Designing a nanobody against a winged helix-turn-helix protein

The target is a winged helix-turn-helix domain-containing protein from Pseudonocardiaceae, possibly just one domain of it. The binder is a 121-residue nanobody (VHH).

Target: MTHTVRVHDRPVPLTRKEFELLTLLACHPGDVVGRRQILRQVWDDDDLTRSRTIDTHVNSLRRKLGSSDWVVTVRGVGFRLAEI

Starting design: QVQLVESGGGLVQPGGSLRLSCAASGILFRRSHVGWYRQAPGKQRELVARSDPDGDTEYADSVKGRFTISRDNDKSTVYLQMNSLKPEDTAVYYCNIGLEISRGAILIDSWGQGTQVTVSS

Here is the predicted structure of the unmutated complex.
């Protein structure tokens, strides 16, 4: 099974966790996905003391996608994809 | 995580029928372009049929009138009904799903492992 992500037709190599985070957010367009849900679905974990791992991956995802505008932080709650 | 599970391939005689299924998970299926491609030995992978989220479909000329793509958004499953099969239809058939986000700037694209269809006497 092969997965790819392209931004403006250019391939962007993502790690497995970055790809899973992106696709989870893309399953809920316009909605905030909470940190606990992200930990459970991407890391098989519900320990919120590890939730800063999410921030590291979001920062990496923003850099690789080429814009910080596509992944929006909702402070104290989670993340969403920007309105498209 | 995105997963695609293909089924329905096999060995069939000319003139026979098969129905391929591809169940998707971990991706927003109802907003995705979904379809079937095939690749015969020594040939390039080619489009067989595609279903757009808006209900539009596209078929390769070689299968028009014989194959029908359909999608079930409630089951996140795309189907290919293949009738009047010919030896030339022998190939590995691949499920493909593509989700565009951010007005098409980002494309998430996934391919199944493939299922063999063999049409032979």
């Amino acid at each position: 099974m092969t997965h790819t992500v392209r931004v403006h037709d250019r391939p962007v190599p993502l790690t497995r966790k970055e790809f899973e985070l992106l696709t989870l957010l893309a399953c809920h367009p316009g909605d905030v996905v909470g940190r606990r849900q992200i930990l459970r679905q991407v890391w098989d974990d519900d320990d919120l003391t590890r939730s800063r791992t999410i921030d590291t991956h979001v920062n990496s995802l923003r850099r690789k996608l080429g814009s910080s505008d596509w992944v929006v932080t909702v402070r104290g709650v989670g993340f969403r994809l920007a309105e498209i | 995580q995105v997963q695609l599970v293909e089924s329905g391939g096999g060995l069939v005689q000319p003139g026979g029928s098969l129905r391929l299924s591809c169940a998707a998970s971990g991706i927003l299926f109802r907003r995705s372009h979904v379809g079937w491609y095939r690749q015969a030995p020594g040939k390039q992978r080619e489009l067989v049929a595609r279903s757009d989220p808006d209900g539009d479909t596209e078929y390769a000329d070689s299968v028009k009138g014989r194959f029908t793509i359909s999608r079930d958004n409630d089951k996140s499953t795309v189907y290919l009904q293949m009738n009047s099969l010919k030896p030339e239809d022998t190939a590995v058939y691949y499920c493909n799903i593509g989700l565009e986000i951010s007005r098409g700037a980002i494309l998430i694209d996934s391919w199944g492992q493939g299922t063999q269809v063999t049409v032979s006497s």

Residues are numbered sequentially along each chain, without an antibody numbering scheme. All structures and changes in binding come from a computer model's assessment of predicted interfaces, not from measurement.

The binder's CDR3 runs alongside the target's N-terminal strand. Binder A105, L107, D109 and framework W111 form backbone hydrogen bonds with target H8, R6, T4 and T2, respectively. Binder I101 and I108 rest against a helix spanning target F19 to A26, while binder S102, A105 and I106 gather around target W70. The nanobody's N-terminus and CDR1 add further contacts.

Each mutant is made from the running best, initially the starting design, and compared with it. Changes are always in the binder.

1. Q: Binder S102 touches target W70, and binder L107 lies against target R6. What does S102→V + L107→V do?

A: The modelled interaction gets weaker. Both valines keep the old contacts, while binder I108 loses target T23 and a few contacts appear elsewhere. These shifts offer no clear explanation.

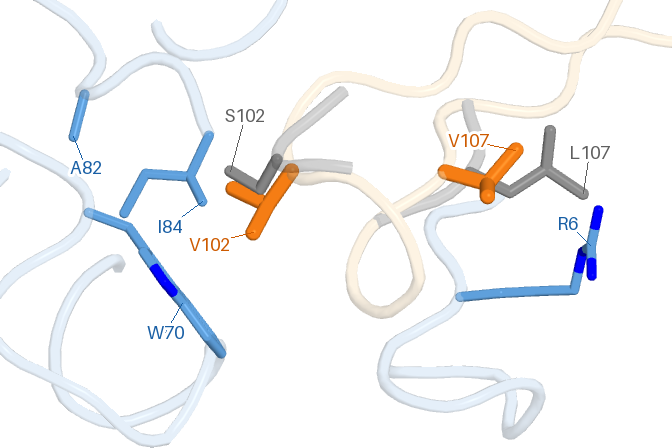
S102→V + L107→V near target R6, W70, A82 and I84, with old side chains gray, new ones orange and target residues blue. Throughout, dashed lines are the polar contacts of just the one model drawn; the discussion ignores those that don't recur across predictions.

2. Q: Binder L107 meets target R6, and binder S110 hydrogen-bonds to target H3. How does L107→Y + S110→E fare?

A: It is a much poorer predicted binder. Y107 preserves leucine's contacts, but E110 touches H3 without the hydrogen bond, and binder V2 loses H3. Glutamate may be too long for this spot, though tyrosine could share the blame.

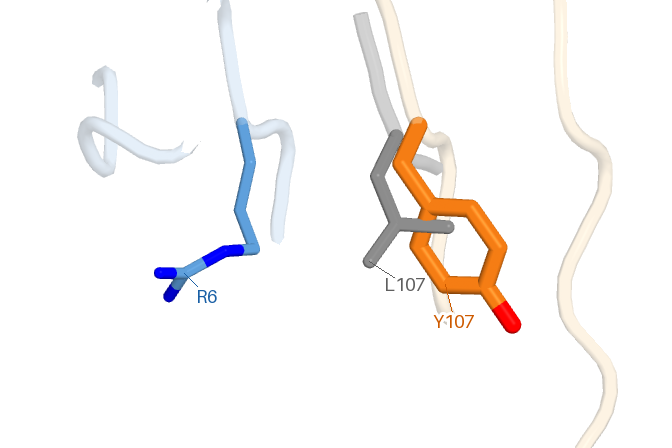
L107→Y beside target R6.

3. Q: Binder R31 grazes target P29, and binder D109 pairs through its backbone with target T4. What follows from R31→T + D109→F?

A: The pair is predicted to diminish binding sharply, and the model finds no reliable placement for the binder. A large aromatic group may disturb the strand pairing, but the two changes cannot be separated.

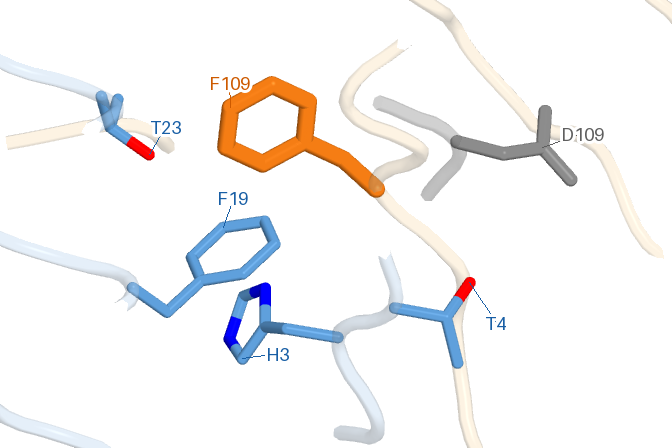
D109→F with target H3, T4, F19 and T23.

4. Q: Binder L28 sits against target P29, and D109 pairs with target T4. What about L28→D + D109→E?

A: The modelled interaction gets stronger, and this mutant becomes the running best. D28 only brushes target C27, E109 keeps the backbone bond, and binder I108 loses target T23. Binder R31 gains a hydrogen bond to the backbone of target A26. Aspartate may help position that nearby arginine, although neither change is tested alone.

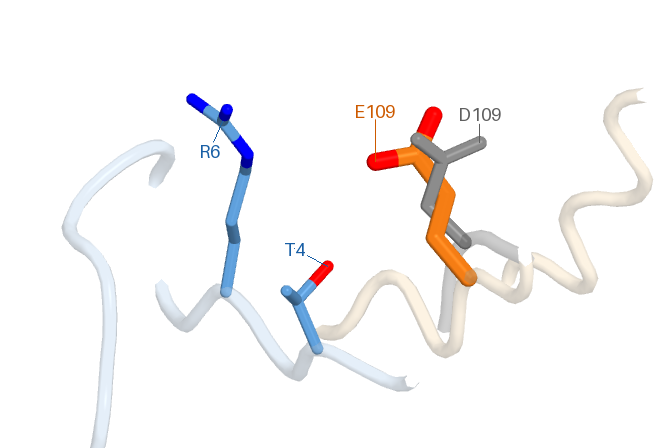
D109→E near target T4 and R6.

5. Q: Binder R103 touches target I84, and E109 pairs with target T4. What is the effect of R103→N + E109→D?

A: It is predicted to destabilize the complex. N103 has no lasting target contact, while D109 retains the backbone bond. Asparagine may suit the loop less well, or glutamate's extra reach may matter; the contacts do not decide.

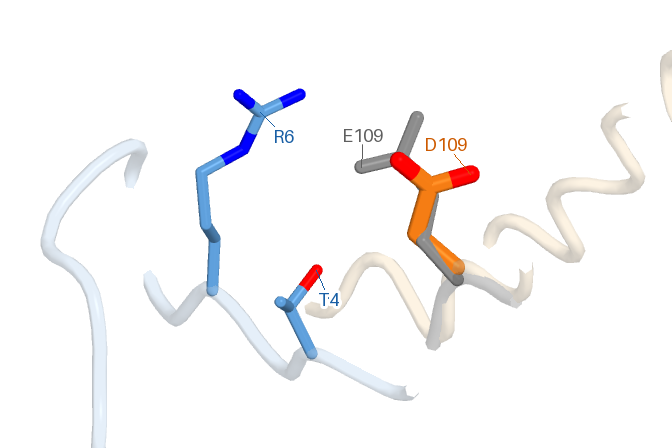
E109→D near target T4 and R6.

6. Q: Binder L107 pairs with target R6, while binder I108 nestles against target F19 and L22. How does L107→V + I108→L compare?

A: The modelled interaction gets far weaker. The binder sits differently: V107 loses the R6 bond and meets target V5 and L22, and L108 moves to target T23 and A26. V107 kept the strand pairing in mutant 1, which suggests that the side-chain shape at 108 helps hold the register.

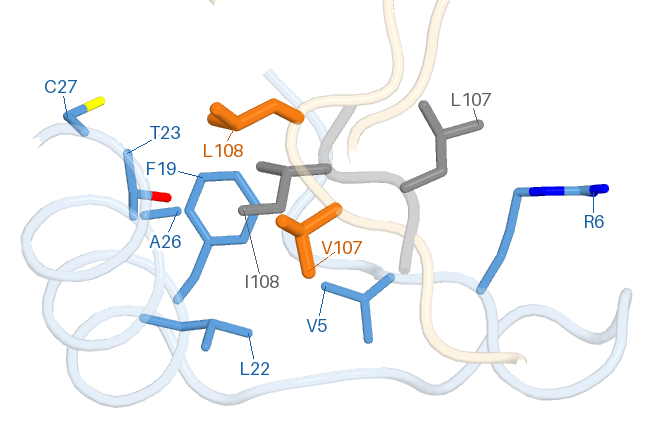
L107→V + I108→L with target V5, R6, F19, L22, T23 and A26.

7. Q: In the running best, binder L99 touches target A26, and binder I106 touches target W70. What comes of L99→F + I106→V?

A: This combination is predicted to be very damaging. F99 adds target I84 and V106 adds target V7. However, binder R31 loses its bond to A26, binder I101 trades A26 for W70, and binder R103 leaves I84. The aromatic ring may crowd its neighbours around A26.

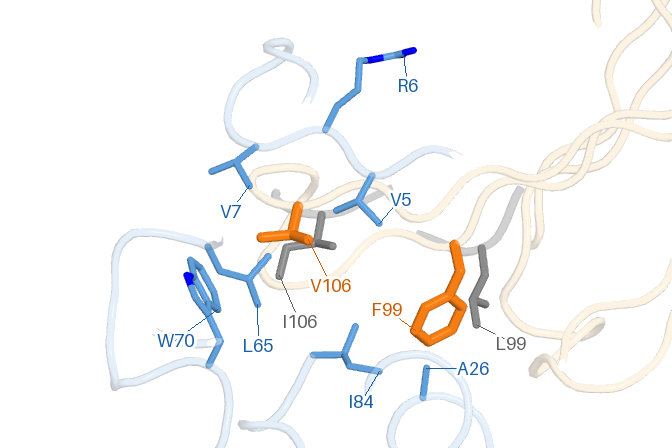
L99→F + I106→V among target V7, A26, W70 and I84.

8. Q: Binder L107 lies along target R6, and I108 contacts target F19 and L22. Does L107→G + I108→F alter the picture?

A: Predicted binding is greatly diminished. Yet G107 keeps the backbone bond, F108 adds target V5, T23 and A26, and binder E100 and G104 gain a salt bridge and a hydrogen bond, respectively, with R6. The added contacts do not explain the result. Glycine may loosen the strand, or phenylalanine may fit awkwardly.

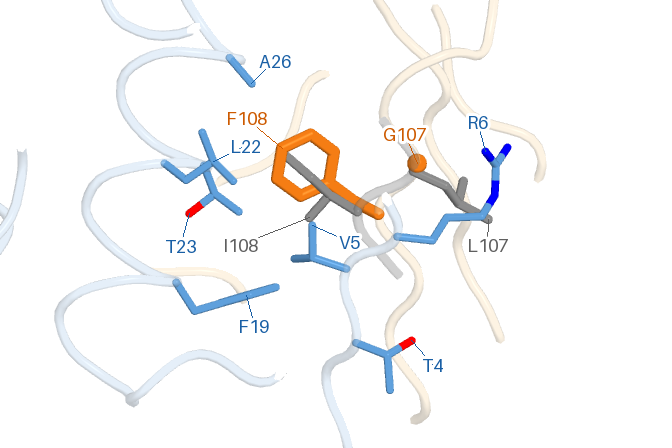
L107→G + I108→F with target V5, R6, F19, L22, T23 and A26.

9. Q: Binder S102 and A105 both touch target W70, and A105 also pairs with target H8. What does S102→T + A105→L give?

A: The result is a poorer predicted binder. T102 keeps W70 and adds target I84. L105 retains its backbone bond but leans on H8 instead of W70, so a small residue may fit better beside the tryptophan.

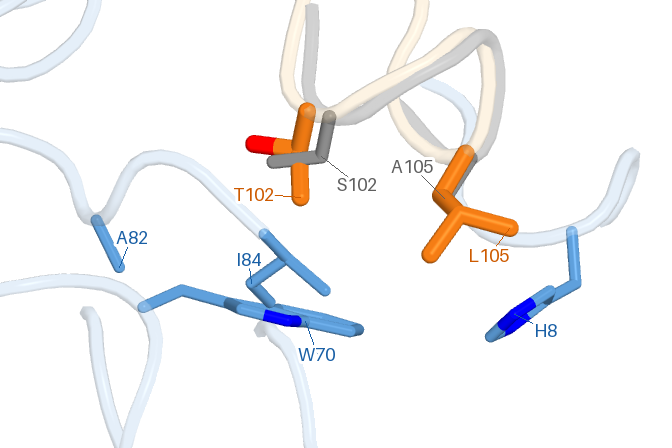
A105→L + S102→T near target H8, W70 and I84.

10. Q: Binder L107 meets target R6, and I108 meets target F19 and L22. What happens with L107→D + I108→N?

A: The changes are predicted to destabilize the complex severely, and no dependable binding arrangement emerges. Asparagine is a likely mismatch for the nonpolar patch, and both new residues tend to favor strands less than the old ones.

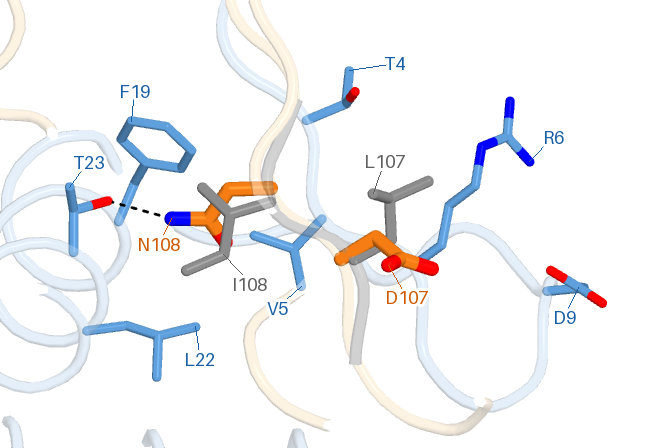
L107→D + I108→N with target R6, F19 and L22.

11. Q: Binder S102 contacts target W70, and L107 contacts target R6. How does S102→G + L107→T turn out?

A: It is predicted to be tolerated, with binding about unchanged, so the running best stays. G102 hardly reaches W70, and T107 keeps only its backbone bond to R6. Binder I106 gains target L65. Leucine's side-chain contact seems dispensable here, perhaps because threonine suits strands, though opposing effects could be cancelling.

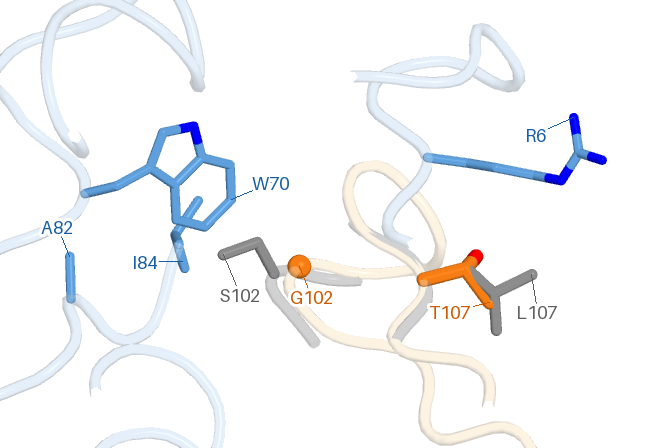
S102→G + L107→T near target R6 and W70.

12. Q: Binder L99 and I101 both touch target A26, and I101 also reaches target L81. What is expected of L99→Y + I101→V?

A: The modelled interaction gets much weaker. V101 keeps both contacts. Y99 touches A26 and hydrogen-bonds to its backbone, while binder R31 loses its own bond there. As in mutant 7, an aromatic residue at 99 may displace the arginine.

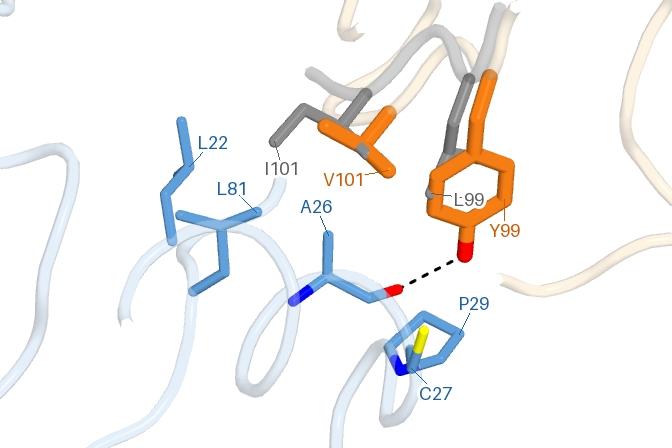
L99→Y + I101→V near target A26 and L81.

13. Q: Binder I101 spans target A26 and L81, and L107 rests on target R6. What does I101→L + L107→R bring?

A: It is predicted to diminish binding. L101 loses L81, R107 keeps only the backbone bond, and binder R31 lets go of A26, although binder I108 regains target T23. Leucine may fit less snugly, and R107 may be repelled by the like-charged R6.

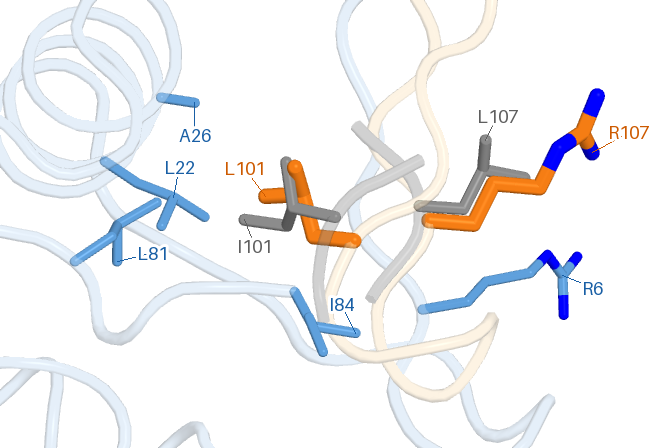
I101→L + L107→R with target R6, A26 and L81.

14. Q: Binder R103 touches target I84, and E109 pairs with target T4. Where does R103→L + E109→W lead?

A: The pair is predicted to be highly damaging, and the model cannot place the binder with confidence. Mutant 3 did the same with another aromatic residue at 109. That casts suspicion on this position, though both mutants carry a second change.

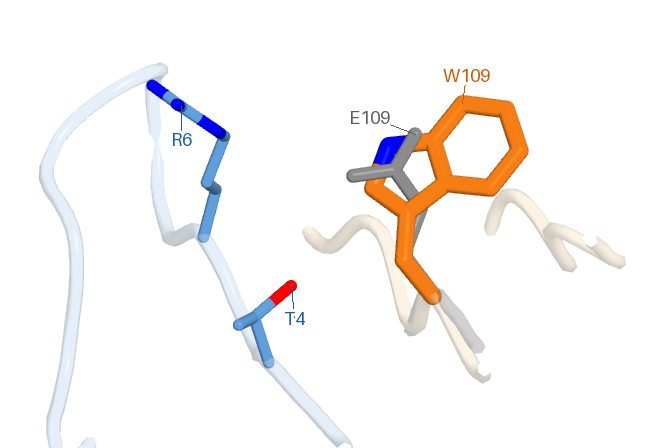
E109→W near target T4 and R6.

15. Q: Binder D28 skims target C27, and L107 lies against target R6. How does D28→R + L107→I do?

A: This mutant is a poorer predicted binder. R28 contacts target C27 and P29, and I107 keeps only the backbone bond. Binder R31 loses its A26 bond, and binder R103 loses target I84. This fits the idea that aspartate at 28 helps position R31.

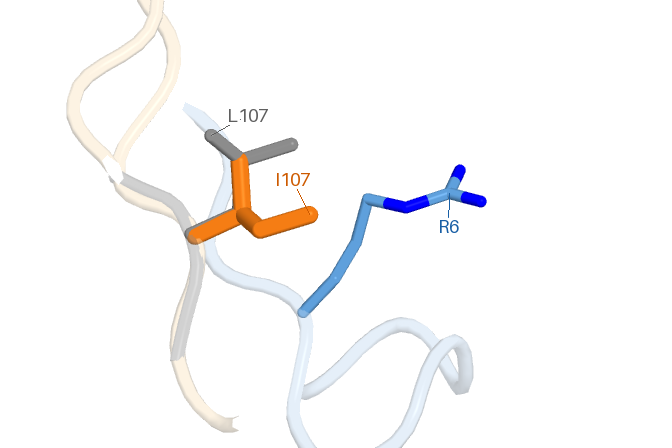
L107→I beside target R6.

16. Q: Binder S102 touches target W70, and R103 touches target I84. What results from S102→L + R103→G?

A: The pair is predicted to boost binding and becomes the running best. L102 spans target W70, A82 and I84, G103 scarcely meets I84, and binder I106 gains target L65. Leucine probably covers this nonpolar patch more fully, while glycine may ease the loop's turn. Their contributions are not isolated.

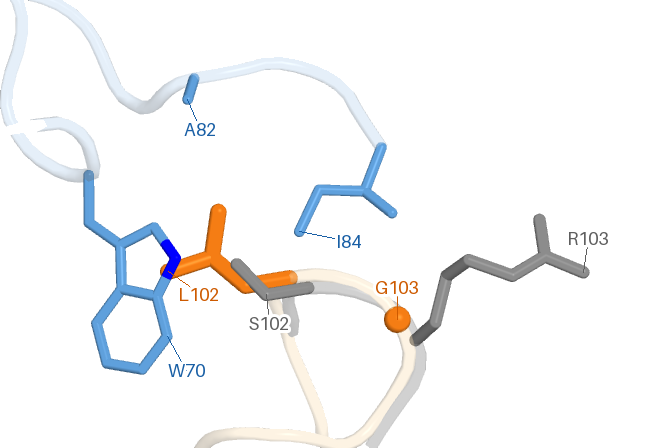
S102→L + R103→G with target W70, A82 and I84.

Mutant 16 is the best overall. It carries L28→D + S102→L + R103→G + D109→E and is a far better predicted binder than the starting design, with a confidently modelled interface.

Final design: QVQLVESGGGLVQPGGSLRLSCAASGIDFRRSHVGWYRQAPGKQRELVARSDPDGDTEYADSVKGRFTISRDNDKSTVYLQMNSLKPEDTAVYYCNIGLEILGGAILIESWGQGTQVTVSS

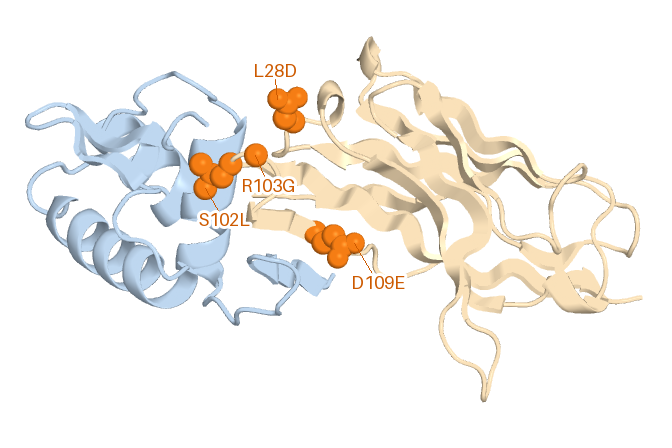
The whole final complex, with the target pale blue, the binder pale orange and side chains that differ from the start as orange spheres.

The predictions favor a binder that extends the target's N-terminal strand, with binder positions 105, 107, 109 and 111 pairing with target H8, R6, T4 and T2. Along this strand they favor small alanine at 105, leucine or possibly threonine at 107, glutamate at 109, and serine at 110 to hydrogen-bond with target H3.

They also favor aliphatic side chains on the nonpolar patches: binder I108 against target F19 and L22, I101 against A26 and L81, I106 against L65 and W70, and L102, followed by glycine, across W70, A82 and I84. In CDR1, they favor D28 alongside R31, which bonds to the target's A26 backbone.

Because every change came in a pair, the cautions are inferences: avoid aromatic residues at binder 99 and 109, a reshaped or polar side chain at 108, and changes that trade an established hydrogen bond for extra contacts.